The target is a winged helix-turn-helix transcriptional regulator from Acinetobacter.

Target sequence: MELSLYKLNLGSYIGSKQGHQAFSEFTDQVDAAKKISVFNISFKDIEQIDACFAIAGIVALCRLYKGEKHFYLSDIQNRDILTNLSCVATVYDLPLLILHDNQNTEWIGKALTPNNAELLTYIYSKPKVTTAIIAKKFELSVPNASIKLKKLYDQGYLVATKQDAVSGGHEYIYQPILSFSAAIA

Starting nanobody, numbered sequentially along its chain: QVQLVESGGGSVQPGGSLRLSCVVSGYTSSINVVGWFRQVPGKGLEWVSGIDLEEGDTYYADSVKGRFTISQDNAKNTVYLQMNSLKPEDTAMYYCAAISLRLYLRTRRNYWGKGTQVTVSS

Computed backbone of the complex, before any changes:
């Protein structure tokens, strides 16, 4: 579902007051869309932002819905916007997924460790994985695979859903925030 | 540079079959997934099928499951989409896409072919 920043033909979002206004508008839209778990924040026709807006609007939104709703950012045509978002993402330890043209994507924020990058590369090559699949692929115990997956999920790299396990209980399915199977109009 | 060339499109009656081909060339060692998408004019892209090149796992949209089969021939660097029991709803431009995941560089790159037309009409 798309959350659009463009409202008043201004093309700019500066300061914490405008951040709080965007935050309030987007929380209303997210709460109304109860069955949707992944949202697209569109920067279409936005020429500039500052760090205060990014913190009060974007970071605040992502933190409010942590573990429940997931966001990716799109239509960023100005490199200064991307630079400000990258600085804020790093400072707040909030990885942000950026959608570029032709479904190309980029993560901004703190650098990934080589082990986490390898694990995420595998997960992002699949529509979904379970802990058992990861344990088998990486020759880990099931508990160790579970800890690694939960850590990536808590950091904001993964969507998690609960399902009934064959053994009688629950297991988590982990998915990319934006899958290769997603269609874009 | 990765390049994709689709072929095998055409016209067929309902219930018929077609086989699409996607030849993948260039910097192919970095490709993780190859998939098929389709588009009806004036509508968005719809994902159809995908194949994981390392493990050979195959994936299908619900609308084509049981009717379409994706496969690969590594010797020819080619991915196939066998389309059986075709319906008028399957009429679309079909695109092949290759996905490269470079998460050390924190990027995903998609490469697209020019498409091949499939028309199902009586």
């Amino acid at each position: 579902m798309e959350l659009s920043l463009y409202k008043l033909n201004l093309g700019s979002y500066i300061g914490s007051k405008q951040g709080h206004q965007a935050f309030s508008e987007f929380t209303d839209q997210v709460d109304a869309a109860k069955k949707i778990s992944v949202f697209n924040i569109s920067f279409k026709d936005i020429e500039q932002i500052d760090a205060c807006f990014a913190i009060a609007g974007i970071v605040a939104l992502c933190r409010l819905y942590k573990g429940e709703k997931h966001f990716y950012l799109s239509d960023i045509q100005n490199r200064d916007i991307l630079t400000n978002l990258s600085c804020v993402a790093t400072v707040y330890d909030l990885p942000l997924l950026i959608l570029h043209d032709n479904q190309n994507t980029e993560w901004i924020g703190k650098a990934l460790t080589p082990n986490n990058a390898e694990l995420l590369t595998y997960i992002y090559s699949k529509p979904k994985v379970t802990t058992a699949i990861i344990a088998k692929k990486f020759e880990l115990s099931v508990p160790n695979a579970s800890i690694k997956l939960k850590k990536l999920y808590d950091q904001g790299y993964l969507v998690a859903t609960k399902q009934d396990a064959v053994s009688g209980g629950h297991e988590y399915i982990y998915q990319p925030i934006l899958s290769f199977s997603a269609a874009i109009a | 540079q990765v390049q994709l060339v689709e072929s095998g499109g055409g016209s067929v009656q309902p219930g018929g079959s077609l086989r699409l081909s996607c030849v993948v060339s260039g910097y192919t060692s970095s490709i993780n997934v190859v998939g098929w998408f389709r588009q009806v004019p004036g509508k968005g892209l719809e994902w159809v099928s995908g194949i994981d090149l390392e493990e050979g796992d195959t994936y299908y949209a619900d609308s084509v499951k049981g009717r379409f089969t994706i496969s690969q021939d590594n010797a020819k660097n080619t991915v196939y989409l066998q389309m059986n029991s075709l319906k008028p709803e399957d009429t679309a431009m079909y695109y092949c896409a290759a996905i490269s995941l470079r998460l050390y560089l924190r990027t995903r790159r998609n490469y697209w072919g020019k498409g091949t037309q499939v028309t199902v009409s009586s």

All structures and binding effects described here are computed predictions; none are measured.

Should you expect the binder substitution I99R, in CDR3, to boost binding?

Result: No, expect a large decline. The starting design remains the reference, meaning the best design so far, on which each mutant is built. Binder I99 rests against target F180, whereas the arginine mutant cannot be placed reliably on the target. A long, charged side chain probably suits this hydrophobic contact poorly.

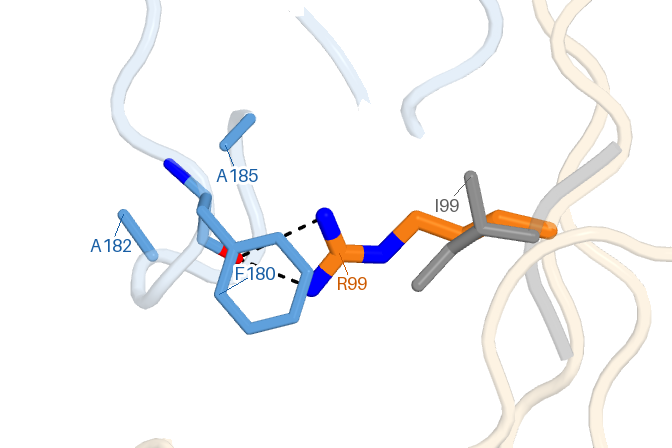
I99R is shown with the old side chain in gray, the new one in orange, and target F180, A182 and A185 in blue. Throughout, dashed lines are the polar contacts of just the one model drawn; some don't hold up in repeat predictions, and the text doesn't count them.

Assume E55Y is introduced in CDR2. Is binding predicted to drop?

Result: Yes, it is predicted to drop sharply, so E55 stays. This glutamate forms salt bridges with target K126 and K137, and both touches and hydrogen-bonds to target Y122. The mutant yields no dependable model of the complex. Tyrosine is bulkier and neutral, so it likely serves the two lysines poorly.

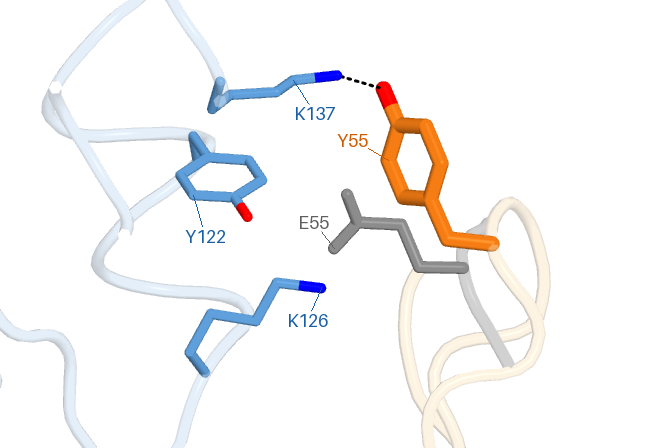
E55Y is shown with target Y122, K126 and K137.

Is the CDR3 mutant R108Y predicted to bind more strongly or more weakly than the reference?

Result: Far more weakly, by prediction, and it is discarded. Binder R108 pairs backbone to backbone with target T105, lies against it, and hydrogen-bonds to the backbone of target Q103 and L178. The mutant's placement is uncertain, but a rigid ring plausibly lacks arginine's reach and multiple hydrogen-bond donors.

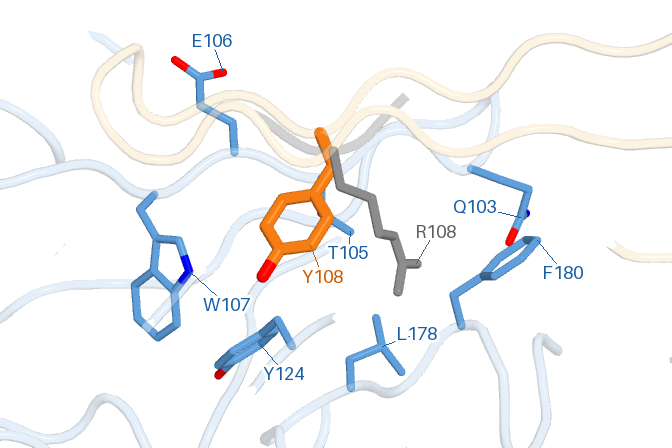
R108Y appears among target residues including Q103, T105 and L178.

True or false: R109K, in CDR3, would boost predicted affinity?

Result: True; predicted affinity goes up, and this mutant becomes the reference. Arginine and lysine are both positive, and each only grazes target N104. The contacts do not explain the gain.

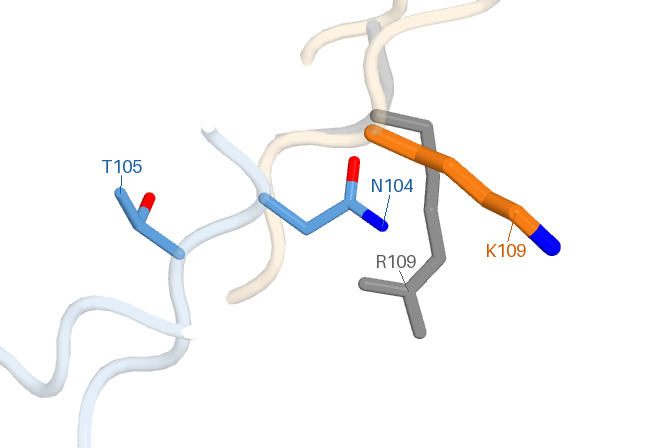
R109K is shown beside target N104 and T105.

Should you expect E55D, in CDR2, to leave binding intact or change it?

Result: Expect a change for the worse, so E55 is retained. Aspartate keeps the salt bridge to target K126 but loses target K137 and Y122. New contacts from binder W47 to target F180 and binder Y59 to target K126 do not make up the difference. Charge alone seems insufficient: glutamate's extra methylene probably lets it reach its other partners.

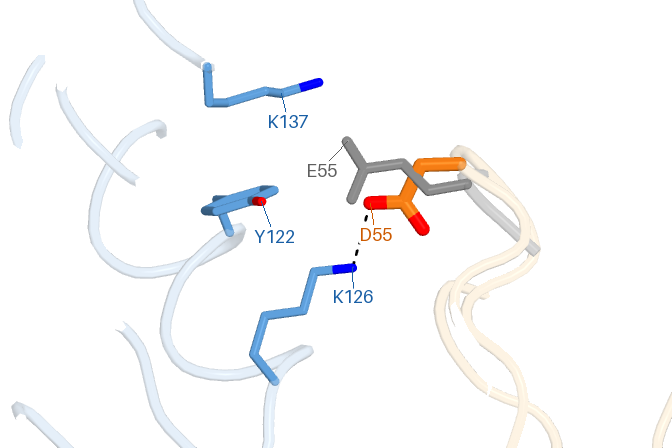
E55D is shown with target Y122, K126 and K137.

What does Y59F, in CDR2, do to predicted binding?

Result: It leaves predicted binding about the same and is not carried forward. Either ring sits against target P127 and F180, suggesting that the tyrosine hydroxyl contributes little in this design.

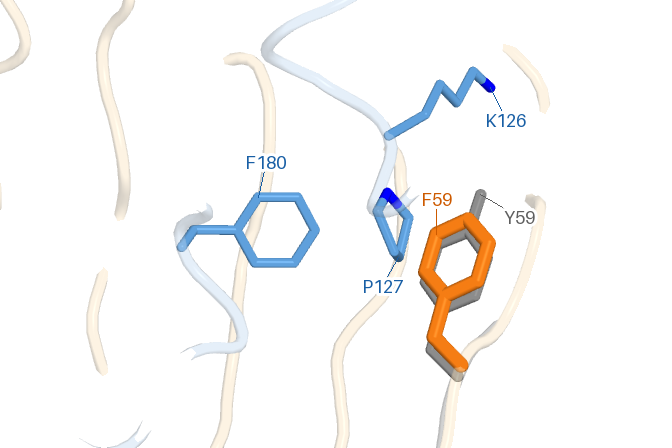
Y59F appears beside target K126, P127 and F180.

Should you expect R106E, in CDR3, to strengthen binding?

Result: No, expect a steep decline; the reference stands. Binder R106 lies along target W107, pairs with its backbone, and hydrogen-bonds to the backbone of target G109 and K110. No reliable bound arrangement emerges with glutamate. Its side chain cannot donate hydrogen bonds to backbone carbonyls as arginine's can, which may account for the loss.

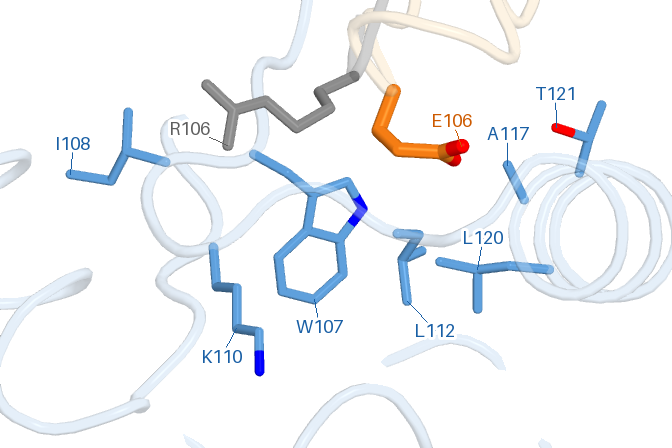
R106E appears among target residues including W107, K110 and L112.

Suppose I99F is introduced in CDR3. Is binding predicted to fall?

Result: Yes, it is predicted to fall a long way, and I99 stays. Phenylalanine might seem a natural partner for target F180, yet the mutant has no trustworthy bound position. Since arginine also fares badly, this site probably needs isoleucine's compact, branched shape as well as its hydrophobicity.

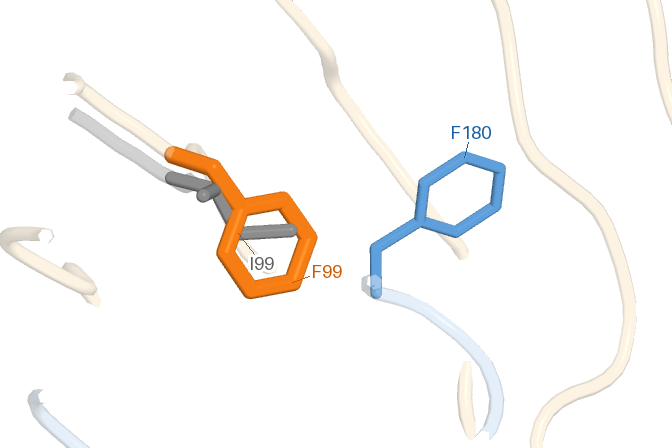
I99F is shown next to target F180.

Is D52N/N110V, which alters CDR2 and CDR3, predicted to be a stronger or weaker binder than the reference?

Result: It is predicted to be stronger, and both substitutions join R109K in the reference. Binder position 52 trades a salt bridge with target K126 for hydrogen bonds to the side chain and backbone of target S125. Binder V110 preserves asparagine's packing against target Q103 and its backbone hydrogen bond to target N104, neither of which requires a polar side chain. Elsewhere, binder L45 and W47 gain contacts with target I184 and F180, respectively, while binder R108 loses its bond to the target L178 backbone. Neither substitution is tested alone, so neither can take the credit.

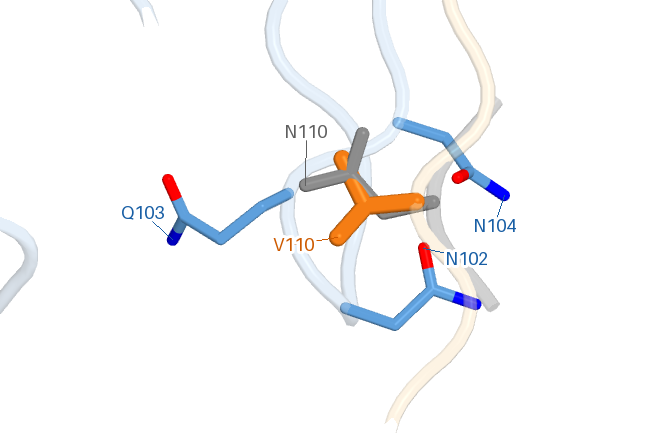
N110V is shown with target N102, Q103 and N104.

True or false: T107S, in CDR3, would raise predicted affinity?

Result: False; predicted affinity stays about level, and the reference keeps T107. Both residues merely brush target T105 and E106, so threonine's extra methyl group appears to matter little.

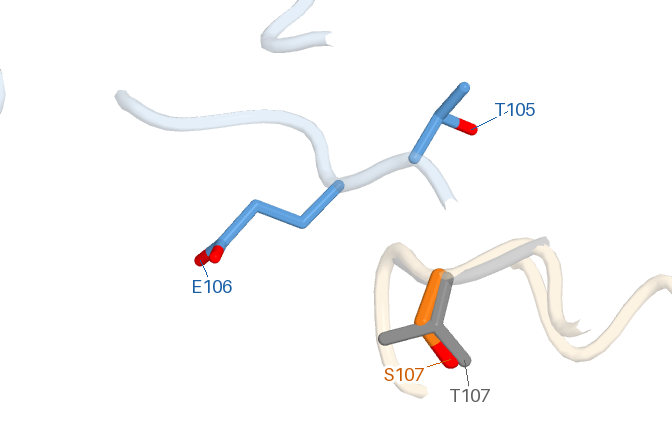
T107S appears beside target T105 and E106.

Should you expect E54T/Y59F, both in CDR2, to preserve binding or alter it?

Result: Expect weaker binding; the pair is dropped. Binder E54 forms a salt bridge with target K137, whereas threonine makes no lasting contact. The ring at 59 keeps target P127 but exchanges F180 for K126. Binder N52 loses its bond to the target S125 backbone, and binder R108 regains its bond to target L178. Y59F was neutral earlier, making the lost salt bridge a plausible cause, but the reference has since changed and E54T is not tested alone.

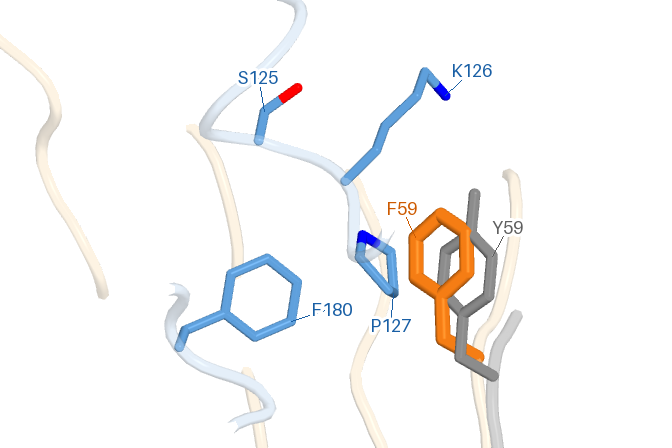
Y59F is shown with target S125, K126, P127 and F180.

What does L101M, in CDR3, do to modelled binding?

Result: It severely impairs modelled binding, so L101 stays. Methionine touches target Y124 and S125 just as leucine does, while binder E55 loses its salt bridge to target K137. A flexible, unbranched chain may fit less snugly, though the contacts hardly explain so large a drop.

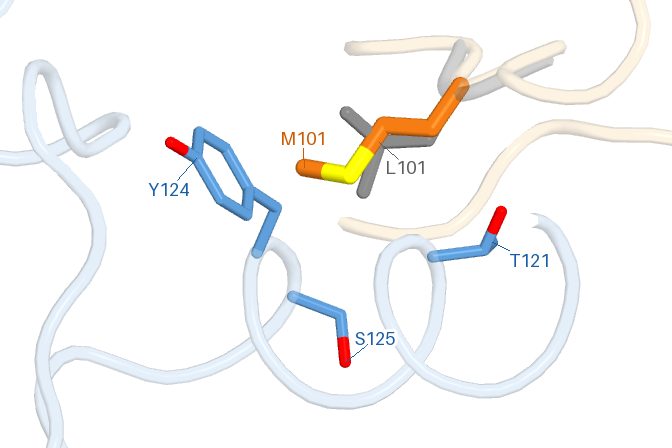
L101M appears with target T121, Y124 and S125.

Should you expect a boost in binding from Y59V/R108G, in CDR2 and CDR3?

Result: No, expect a large decline; neither substitution is kept. The complex cannot be modelled with confidence. Valine removes the ring that meets target P127 and F180, while glycine removes the side chain near target Q103 and T105 and may loosen the backbone pairing there. Either or both could be responsible.

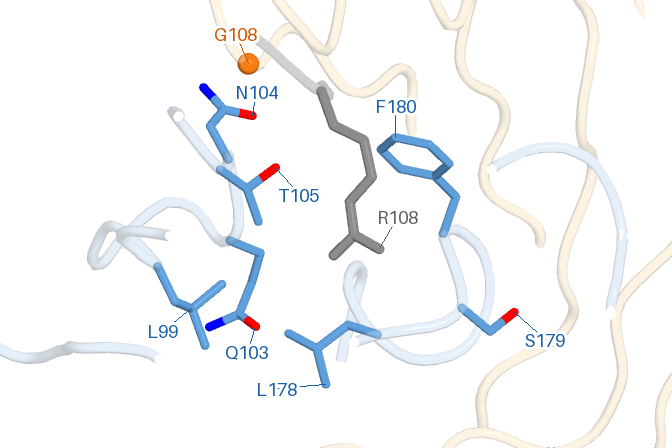
R108G appears among target residues including Q103, T105 and L178.

Assume L101F is introduced in CDR3. Is binding predicted to weaken?

Result: Yes, it is predicted to weaken greatly, and the reference holds. Phenylalanine still meets target Y124 and S125, but its neighbours shift: binder L103 gains target A117 and loses target Y124, and binder T107 settles against target E106. Together with L101M, this suggests that leucine's particular shape matters beyond its hydrophobicity.

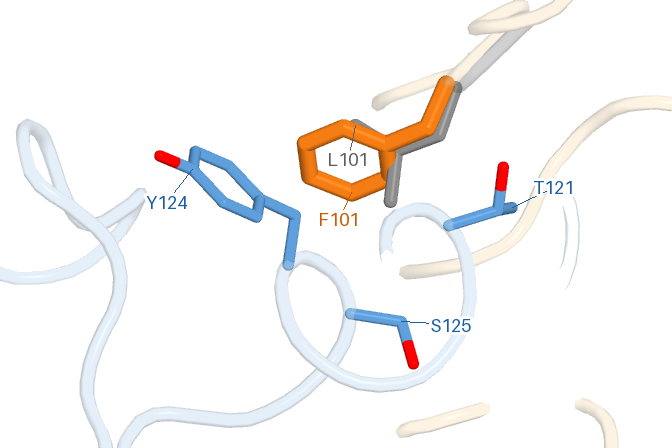
L101F is shown with target T121, Y124 and S125.

Is the CDR2 mutant D57Y expected to be a stronger or weaker binder than the reference?

Result: It is expected to be much weaker and is set aside. The salt bridge from binder D57 to target K126 gives way to simple packing, and binder E55 loses its bridge to target K137. This lysine-bearing patch seems to prefer a negative charge to an aromatic ring.

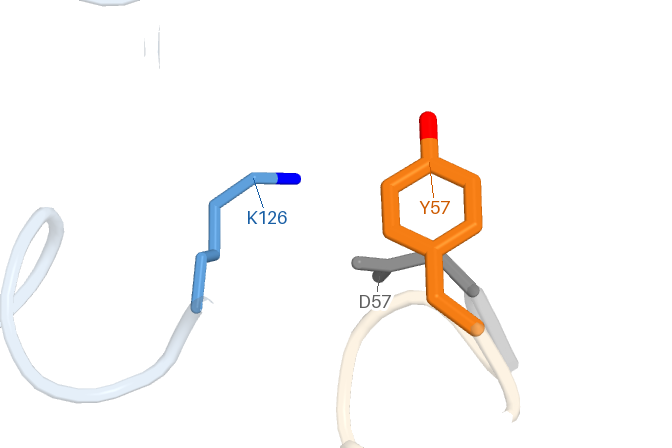
D57Y is shown next to target K126.

True or false: L103F, in CDR3, would increase predicted affinity?

Result: True; predicted affinity rises, and L103F enters the reference. Phenylalanine keeps leucine's contacts with target L120, T121 and Y124 and extends to W107, L112 and A117. Binder R106 also gains contact with target L112. The larger ring probably fills this mostly hydrophobic hollow more completely.

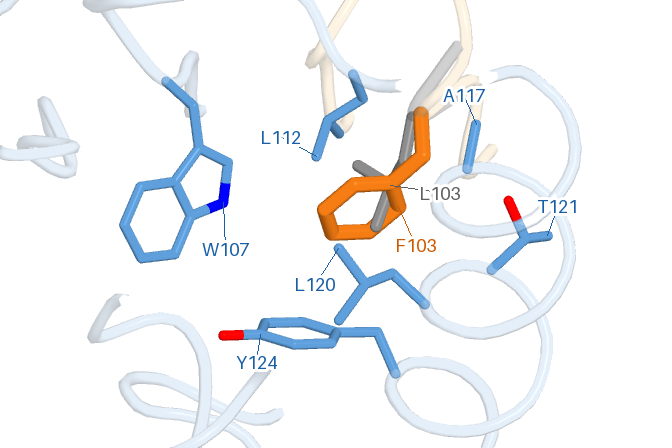
L103F appears with target W107, L112, A117, L120, T121 and Y124.

Should you expect N32R, in CDR1, to leave binding intact or change it?

Result: Expect it to stay roughly intact; the substitution is not adopted. Asparagine only skims target T121 and S125. Arginine makes firmer contact with T121, but binder E55 loses its salt bridge to target K137. The effects may cancel, or both may be small.

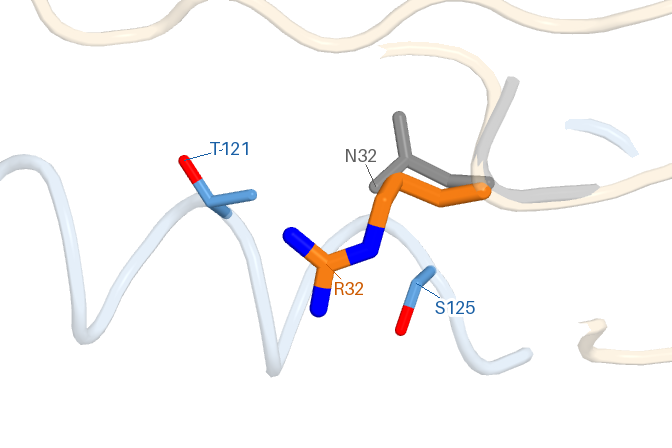
N32R is shown beside target T121 and S125.

The best design overall is D52N/L103F/R109K/N110V. It is predicted to bind far better than the starting nanobody, and its interface is modelled with confidence.

Final sequence: QVQLVESGGGSVQPGGSLRLSCVVSGYTSSINVVGWFRQVPGKGLEWVSGINLEEGDTYYADSVKGRFTISQDNAKNTVYLQMNSLKPEDTAMYYCAAISLRFYLRTRKVYWGKGTQVTVSS

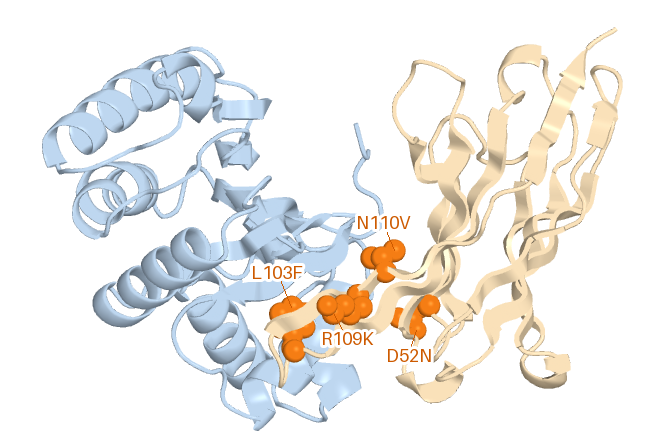
The whole final complex is shown with the target in pale blue, the binder in pale orange, and the side chains that differ from the start as orange spheres.

Against this target, the predictions favor a binder whose CDR3 hydrophobic residues are matched in shape to their sites: isoleucine at 99 against target F180, leucine at 101 against target Y124 and S125, and phenylalanine at 103, between target W107 and the helix carrying A117 and L120. They also favor arginines at binder positions 106 and 108, which hydrogen-bond to the target backbone.

In CDR2, the predictions favor acidic side chains facing target K126 and K137: glutamate at 55, aspartate at 57 and, less certainly, glutamate at 54. Binder N52 and V110 are supported only as a pair, and K109 is preferred without a clear structural reason. N32R, Y59F alone and T107S are tolerated but offer no predicted gain.

The predictions argue against enlarging binder position 99, replacing leucine at 101 with methionine or phenylalanine, shortening the acid at 55, reversing the charge at 106, or putting tyrosine in place of the charged residues at 55, 57 and 108.